# A minibinder for a Pseudomonas EthD domain

The surface this binder covers is a largely helical part of an EthD domain-containing protein from Pseudomonas, where nonpolar side chains lie beside polar and acidic ones. All structures and outcomes described here are computed predictions, and none is an experimental measurement.

Target sequence: MFTVAFMFRRKPGLSRETFDALYEAHREVMTRESRGLVSYVQYPTRAVADVGGIVCNAGATTYDALSIYTYHCEADAVFTTQRVAVVEDSERFIDFSSMVTLAVNAHTVVEA

Starting binder: SFDEESREISAAIIQQIHMRGKADEYKREGKTIYKKDPKTGEFVELVSLKEALKDKKDKSAEEKVEYLIKLLPELKDVLESVKKTFQ

Predicted complex (target, then binder):
Amino acid sequence: MFTVAFMFRRKPGLSRETFDALYEAHREVMTRESRGLVSYVQYPTRAVADVGGIVCNAGATTYDALSIYTYHCEADAVFTTQRVAVVEDSERFIDFSSMVTLAVNAHTVVEA
Amino acid sequence: SFDEESREISAAIIQQIHMRGKADEYKREGKTIYKKDPKTGEFVELVSLKEALKDKKDKSAEEKVEYLIKLLPELKDVLESVKKTFQ
Repeated sequence: MFTVAFMFRRKPGLSRETFDALYEAHREVMTRESRGLVSYVQYPTRAVADVGGIVCNAGATTYDALSIYTYHCEADAVFTTQRVAVVEDSERFIDFSSMVTLAVNAHTVVEA
Repeated sequence: SFDEESREISAAIIQQIHMRGKADEYKREGKTIYKKDPKTGEFVELVSLKEALKDKKDKSAEEKVEYLIKLLPELKDVLESVKKTFQ
């Protein structure tokens, strides 16, 4: 198993509404184009609570999404992320200059 | 086709650049990769895959990427990763 997390902002000039629609459309592209995809979870960010809530996006850079992919192996992740259809769909909504990429290990402490 | 393969190679290159946190230094337009000139801030053509590989059409994708490593030593790590896609 190989799990990778991507955190990013929307492409400059996109409204949040347009970004969310394109991010949703990306689900079908990844379902079709991936090799060895085990799971894919999208976390579009939500409005920050104003008073008494968790302080979010406090810093110089704000983020619009967190995507977490699990593949059978790292080679499948590399192959999938480099596919022209995946790259070109991602270019519609991702600000790649903002993107943070992390290879991660999952440890489930509490299960729902 | 050569045109489709060149587009695939350029897409793989730019994605490897993105993963290395260098998206503000390079950009892709179709089969062409541009690099930001640090002195002017303007993007200048680094490589057109159509032009760079026009005399290599009889080569495998892996062999074409090997040629690009020699042509673009600053992107060696990027291109080594791309080459693995075509093995």

The binder's first helix runs along the target's Thr81, Gln82, Val84 and Val87 and reaches toward Phe6 and Phe96. Binder Arg7 and Arg28 pair with target glutamates. Each step mutates the binder and is compared with the current lead, initially the starting design.

## Around the target's phenylalanines

What happens on changing histidine 18 to glutamine, methionine 19 to glutamate and alanine 23 to isoleucine?

The trio is predicted to weaken binding sharply, and no reliable pose emerges. In the lead, binder His18 and Ala23 touch target Phe96, while binder Met19 rests against Phe6, Thr81 and Thr101. Burying a charge there could be costly, though no mutation is tested alone.

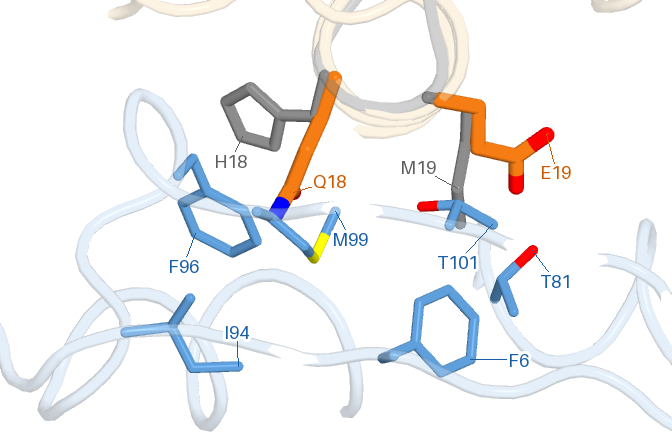
Histidine 18 to glutamine and methionine 19 to glutamate, overlaid on the earlier pose near target Phe6, Thr81 and Phe96, with old side chains gray, new ones orange and target residues blue. Here and below, any dashes link polar atoms that lie close in one sampled model; the description keeps to bonds found in a majority of the models.

How about glutamate 8 to glutamine, methionine 19 to valine and alanine 23 to leucine?

These too are predicted to weaken binding greatly, leaving the binder's placement uncertain. Valine may lack methionine's reach, or leucine may crowd target Phe96 and Ser97. Binder Glu8's contact with target Val84 could also be affected.

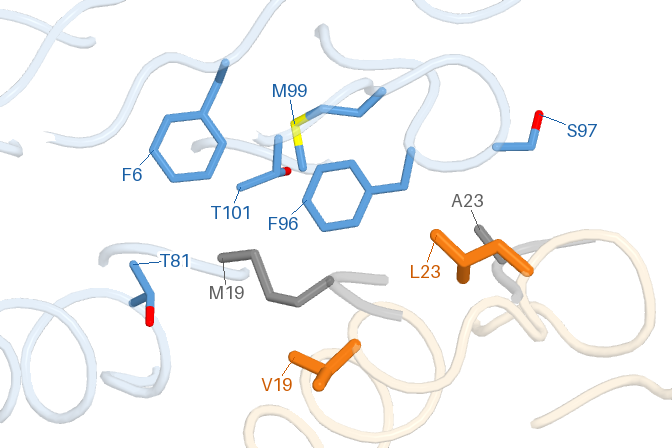
Alanine 23 to leucine and methionine 19 to valine, near target Phe6, Phe96 and Ser97.

What follows from arginine 7 to lysine, alanine 12 to serine and methionine 19 to tryptophan?

The set is predicted to weaken binding. Binder Lys7 keeps the salt bridge to target Glu88, and Ser12 adds a hydrogen bond to Gln82. Binder Trp19, however, retains Thr81 while losing Phe6 and Thr101, so its rigid ring may fit poorly.

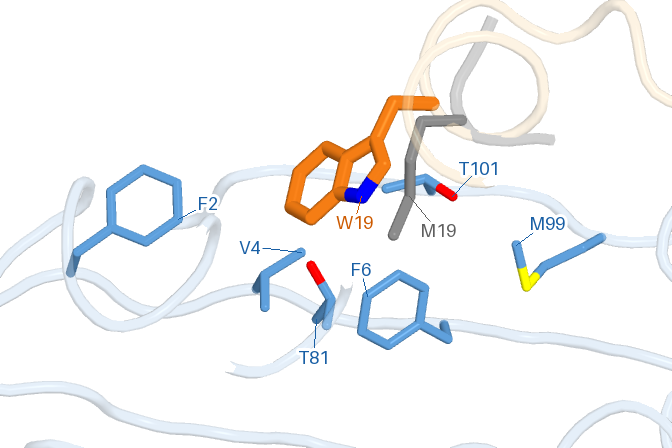
Methionine 19 to tryptophan, near target Phe6, Thr81 and Thr101.

## Along the target's helical face

What do glutamate 8 to aspartate, alanine 11 to serine and valine 82 to isoleucine do?

Together they are predicted to weaken binding. Binder Asp8 and Ser11 keep their contacts with the target's valines, and binder Ile82 still only grazes target Gln82. Despite new contacts elsewhere, binder Arg7 and Arg28 both lose their salt bridges to Glu88, which may explain the decline.

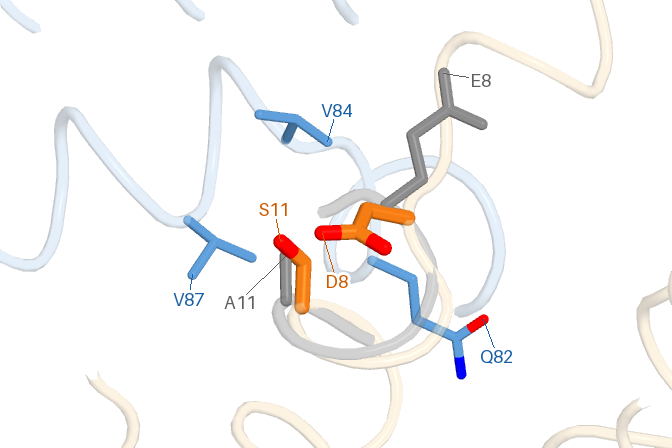
Alanine 11 to serine and glutamate 8 to aspartate, near target Val84 and Val87.

And alanine 12 to valine?

This mutation is predicted to weaken binding. Binder Val12 still touches target Gln82, but binder Gln15 loses its hydrogen bond to the Thr81 backbone and its contact with Val87, while Arg7 leaves Val84. The branched side chain may shift the helix in this setting.

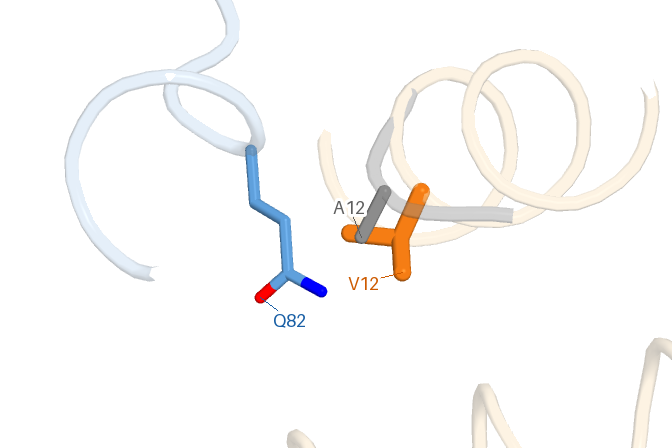
Alanine 12 to valine, beside target Gln82.

What comes of histidine 18 to arginine?

Arginine is predicted to strengthen binding, and this design becomes the current lead. It preserves histidine's contact with target Phe96 and adds packing and a salt bridge with Glu91. A long, positive side chain seems suited to an aromatic ring beside an acid, even though contacts with target Thr101 and Ser97 lapse elsewhere.

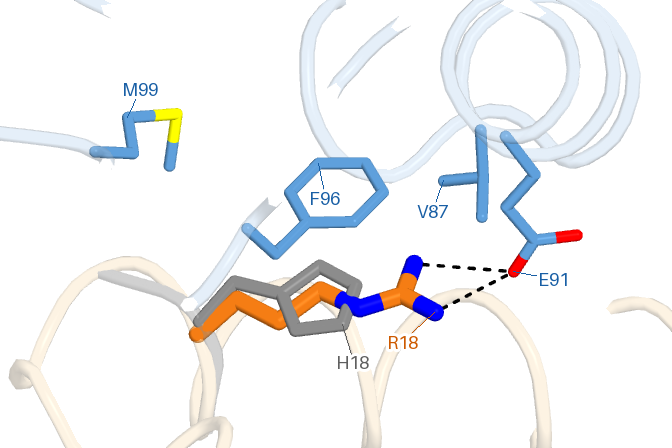
Histidine 18 to arginine, near target Glu91 and Phe96.

How does alanine 11 to leucine fare?

Predicted binding is essentially unchanged, so the lead stays. Leucine touches target Val84 and Val87 just as alanine does. Any benefit from its extra surface may be offset by binder Arg28 losing its salt bridges and Arg7 leaving Val84.

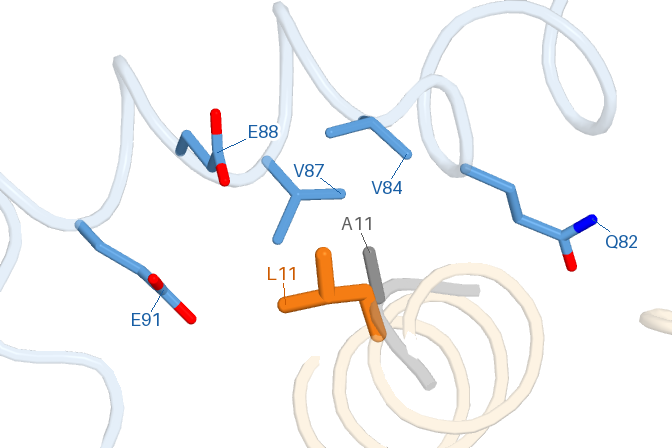
Alanine 11 to leucine, near target Val84 and Val87.

What about arginine 18 to lysine, serine 81 to valine and valine 82 to phenylalanine?

The combination is predicted to weaken binding severely. Binder Lys18 keeps Phe96 and the Glu91 salt bridge but no longer packs against that glutamate. In the fourth helix, binder Val81 and Phe82 make fuller contact with target Val78 and Gln82, respectively. Meanwhile, binder Gln16 loses Gln82 and Arg28 loses Glu91, so the added bulk may displace better interactions.

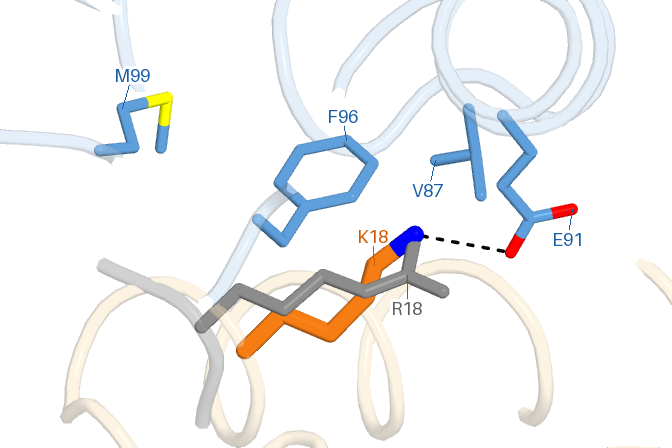
Arginine 18 to lysine, near target Glu91 and Phe96.

## The binder's loops and first helix

What does lysine 22 to leucine do?

It is predicted to strengthen binding and joins Arg18 in the current lead. Neither side chain at this binder loop position touches the target consistently, so contacts do not explain the gain. An effect on the loop's shape is one possibility.

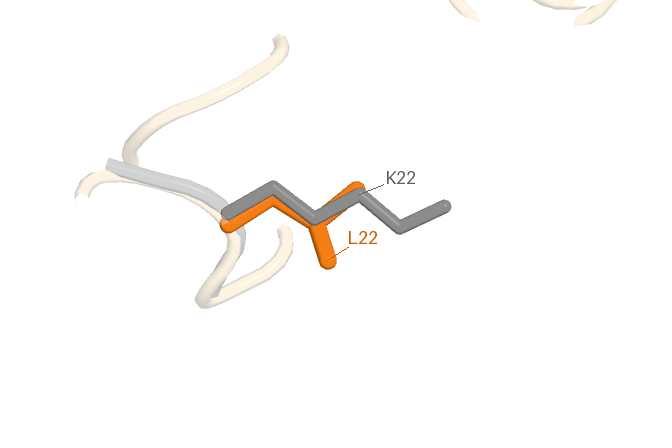
Lysine 22 to leucine, with no target residue close enough to show.

And aspartate 3 to glutamate?

Predicted binding holds about level, and the mutation is not kept. This loop position near the binder's start retains its charge and has no lasting target contact either way.

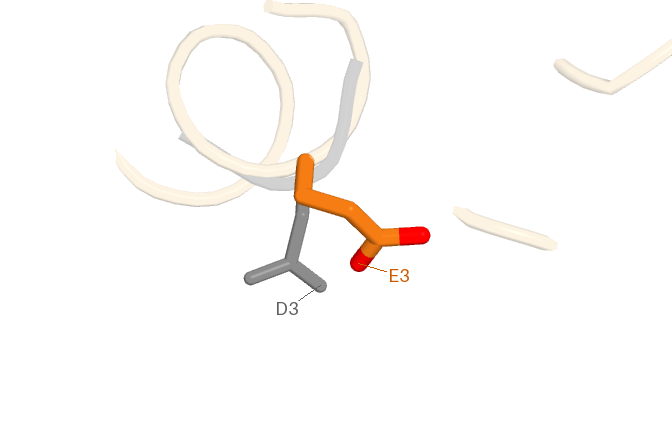
Aspartate 3 to glutamate, with no target residue nearby.

What results from glutamine 15 to histidine?

Histidine is predicted to weaken binding. Binder Gln15 hydrogen-bonds to the target's Thr81 backbone and touches Val87. His15 also bonds to Thr81 and packs against Thr81 and Gln82, but leaves Val87, while binder Thr85 loses target Phe79. The new contacts apparently do not repay those losses.

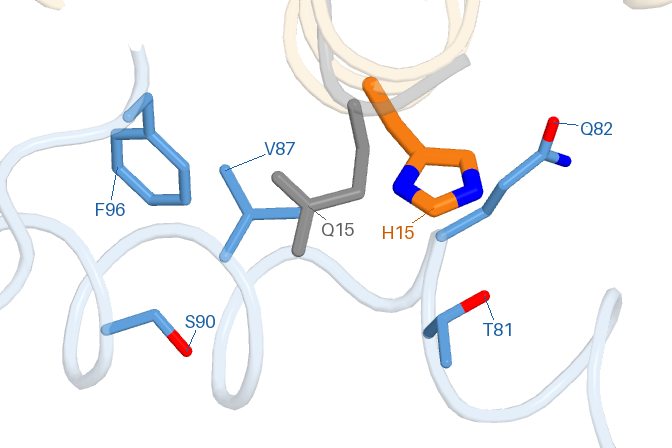
Glutamine 15 to histidine, near target Thr81, Gln82 and Val87.

How does serine 6 to threonine turn out?

It makes little difference to predicted binding, and serine stays. Neither residue at this position in the binder's first helix steadily meets the target.

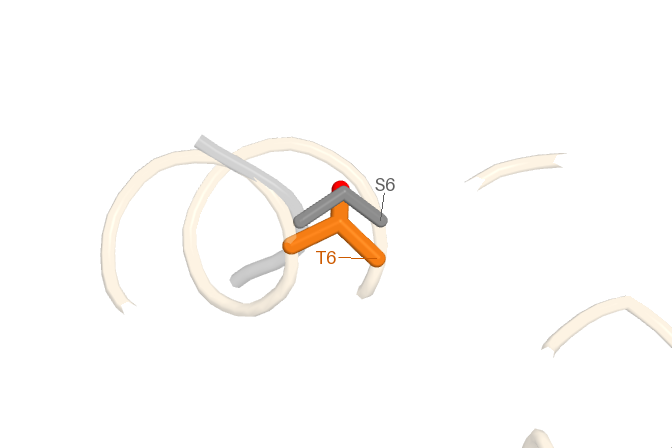
Serine 6 to threonine, with no target residue in range.

## Across the acidic and nonpolar patches

What happens with arginine 28 to serine?

This single mutation is predicted to weaken binding drastically. From the binder's first strand, Arg28 forms salt bridges with target Glu88 and Glu91, whereas short, neutral serine reaches neither. Contacts with Val84, Gln82 and Ser97 also vanish elsewhere, suggesting that arginine anchors the wider interface.

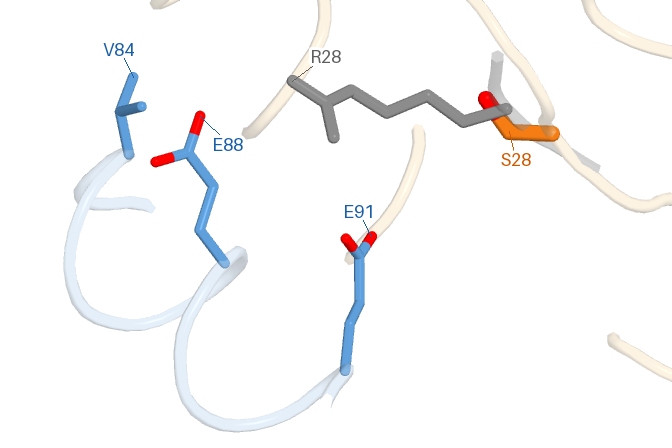
Arginine 28 to serine, near target Glu88 and Glu91.

What of glutamate 8 to leucine, methionine 19 to phenylalanine and aspartate 24 to alanine?

This step is predicted to weaken binding by a wide margin. Binder Leu8 only brushes target Val84, and Ala24 cannot make aspartate's hydrogen bond to Ser97. Binder Phe19 keeps Phe6 and trades Thr101 for Thr81 and Met99. Any of the three could contribute.

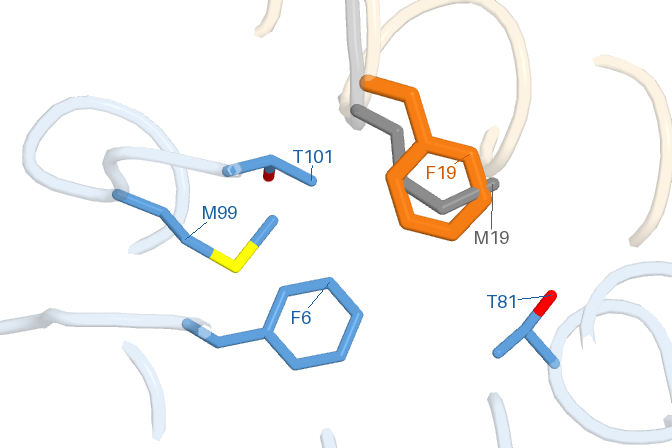
Methionine 19 to phenylalanine, near target Phe6, Thr81 and Met99.

How do alanine 12 to valine, isoleucine 13 to leucine and glutamine 15 to tryptophan perform?

They are predicted to strengthen binding, and all three enter the current lead. Binder Trp15 leaves Val87 but spreads across target Val78, Thr81 and Gln82 and hydrogen-bonds to Thr81. Val12 touches Gln82, position 13 remains out of contact, and binder Gln16 and Asp24 lose their hydrogen bonds to the target. Tryptophan's broad ring is a plausible source of the gain, especially as Val12 alone was unfavorable earlier, but its effect is not isolated.

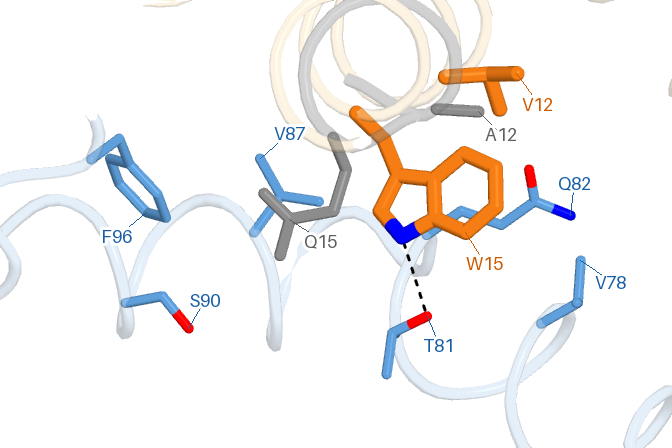
Glutamine 15 to tryptophan and alanine 12 to valine, near target Val78, Thr81 and Gln82.

What does arginine 28 to histidine bring?

It is predicted to weaken binding steeply, with no dependable pose. Shorter and mostly uncharged, histidine probably cannot replace arginine's salt bridge to target Glu91.

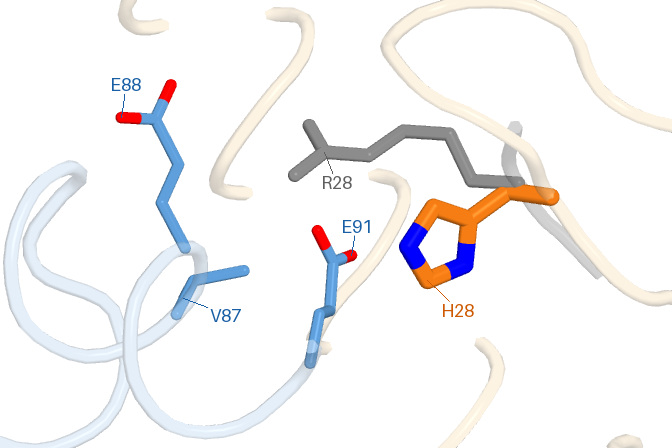
Arginine 28 to histidine, overlaid on the earlier pose near target Glu88 and Glu91.

## The whole interface

The best design carries Val12, Leu13, Trp15, Arg18 and Leu22. It is predicted to bind far more strongly than the start, with a confidently modelled interface.

Final binder: SFDEESREISAVLIWQIRMRGLADEYKREGKTIYKKDPKTGEFVELVSLKEALKDKKDKSAEEKVEYLIKLLPELKDVLESVKKTFQ

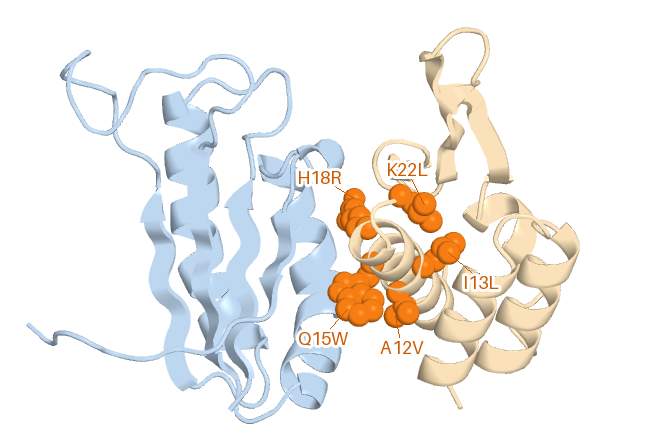
The final complex, with the target pale blue, the binder pale orange and side chains that differ from the start as orange spheres.

The predictions favor long, positive side chains facing the target's acids: binder Arg28 at Glu91, Arg18 across Glu91 and Phe96, and a basic residue at position 7 beside Glu88. They also favor Trp15 over target Val78, Thr81 and Gln82, at least alongside Val12 and Leu13. Alanine suffices at binder position 11 against the target's valines, and leucine is preferred at 22 for reasons the contacts leave open.

The clearest change to avoid is a short, neutral replacement for Arg28, and histidine at 15 is also disfavored. Binder Glu8, Met19 and Ala23 are safest left alone, with less certainty: every replacement comes in an unfavorable combination, and Met19 is not among the final design's main contacts.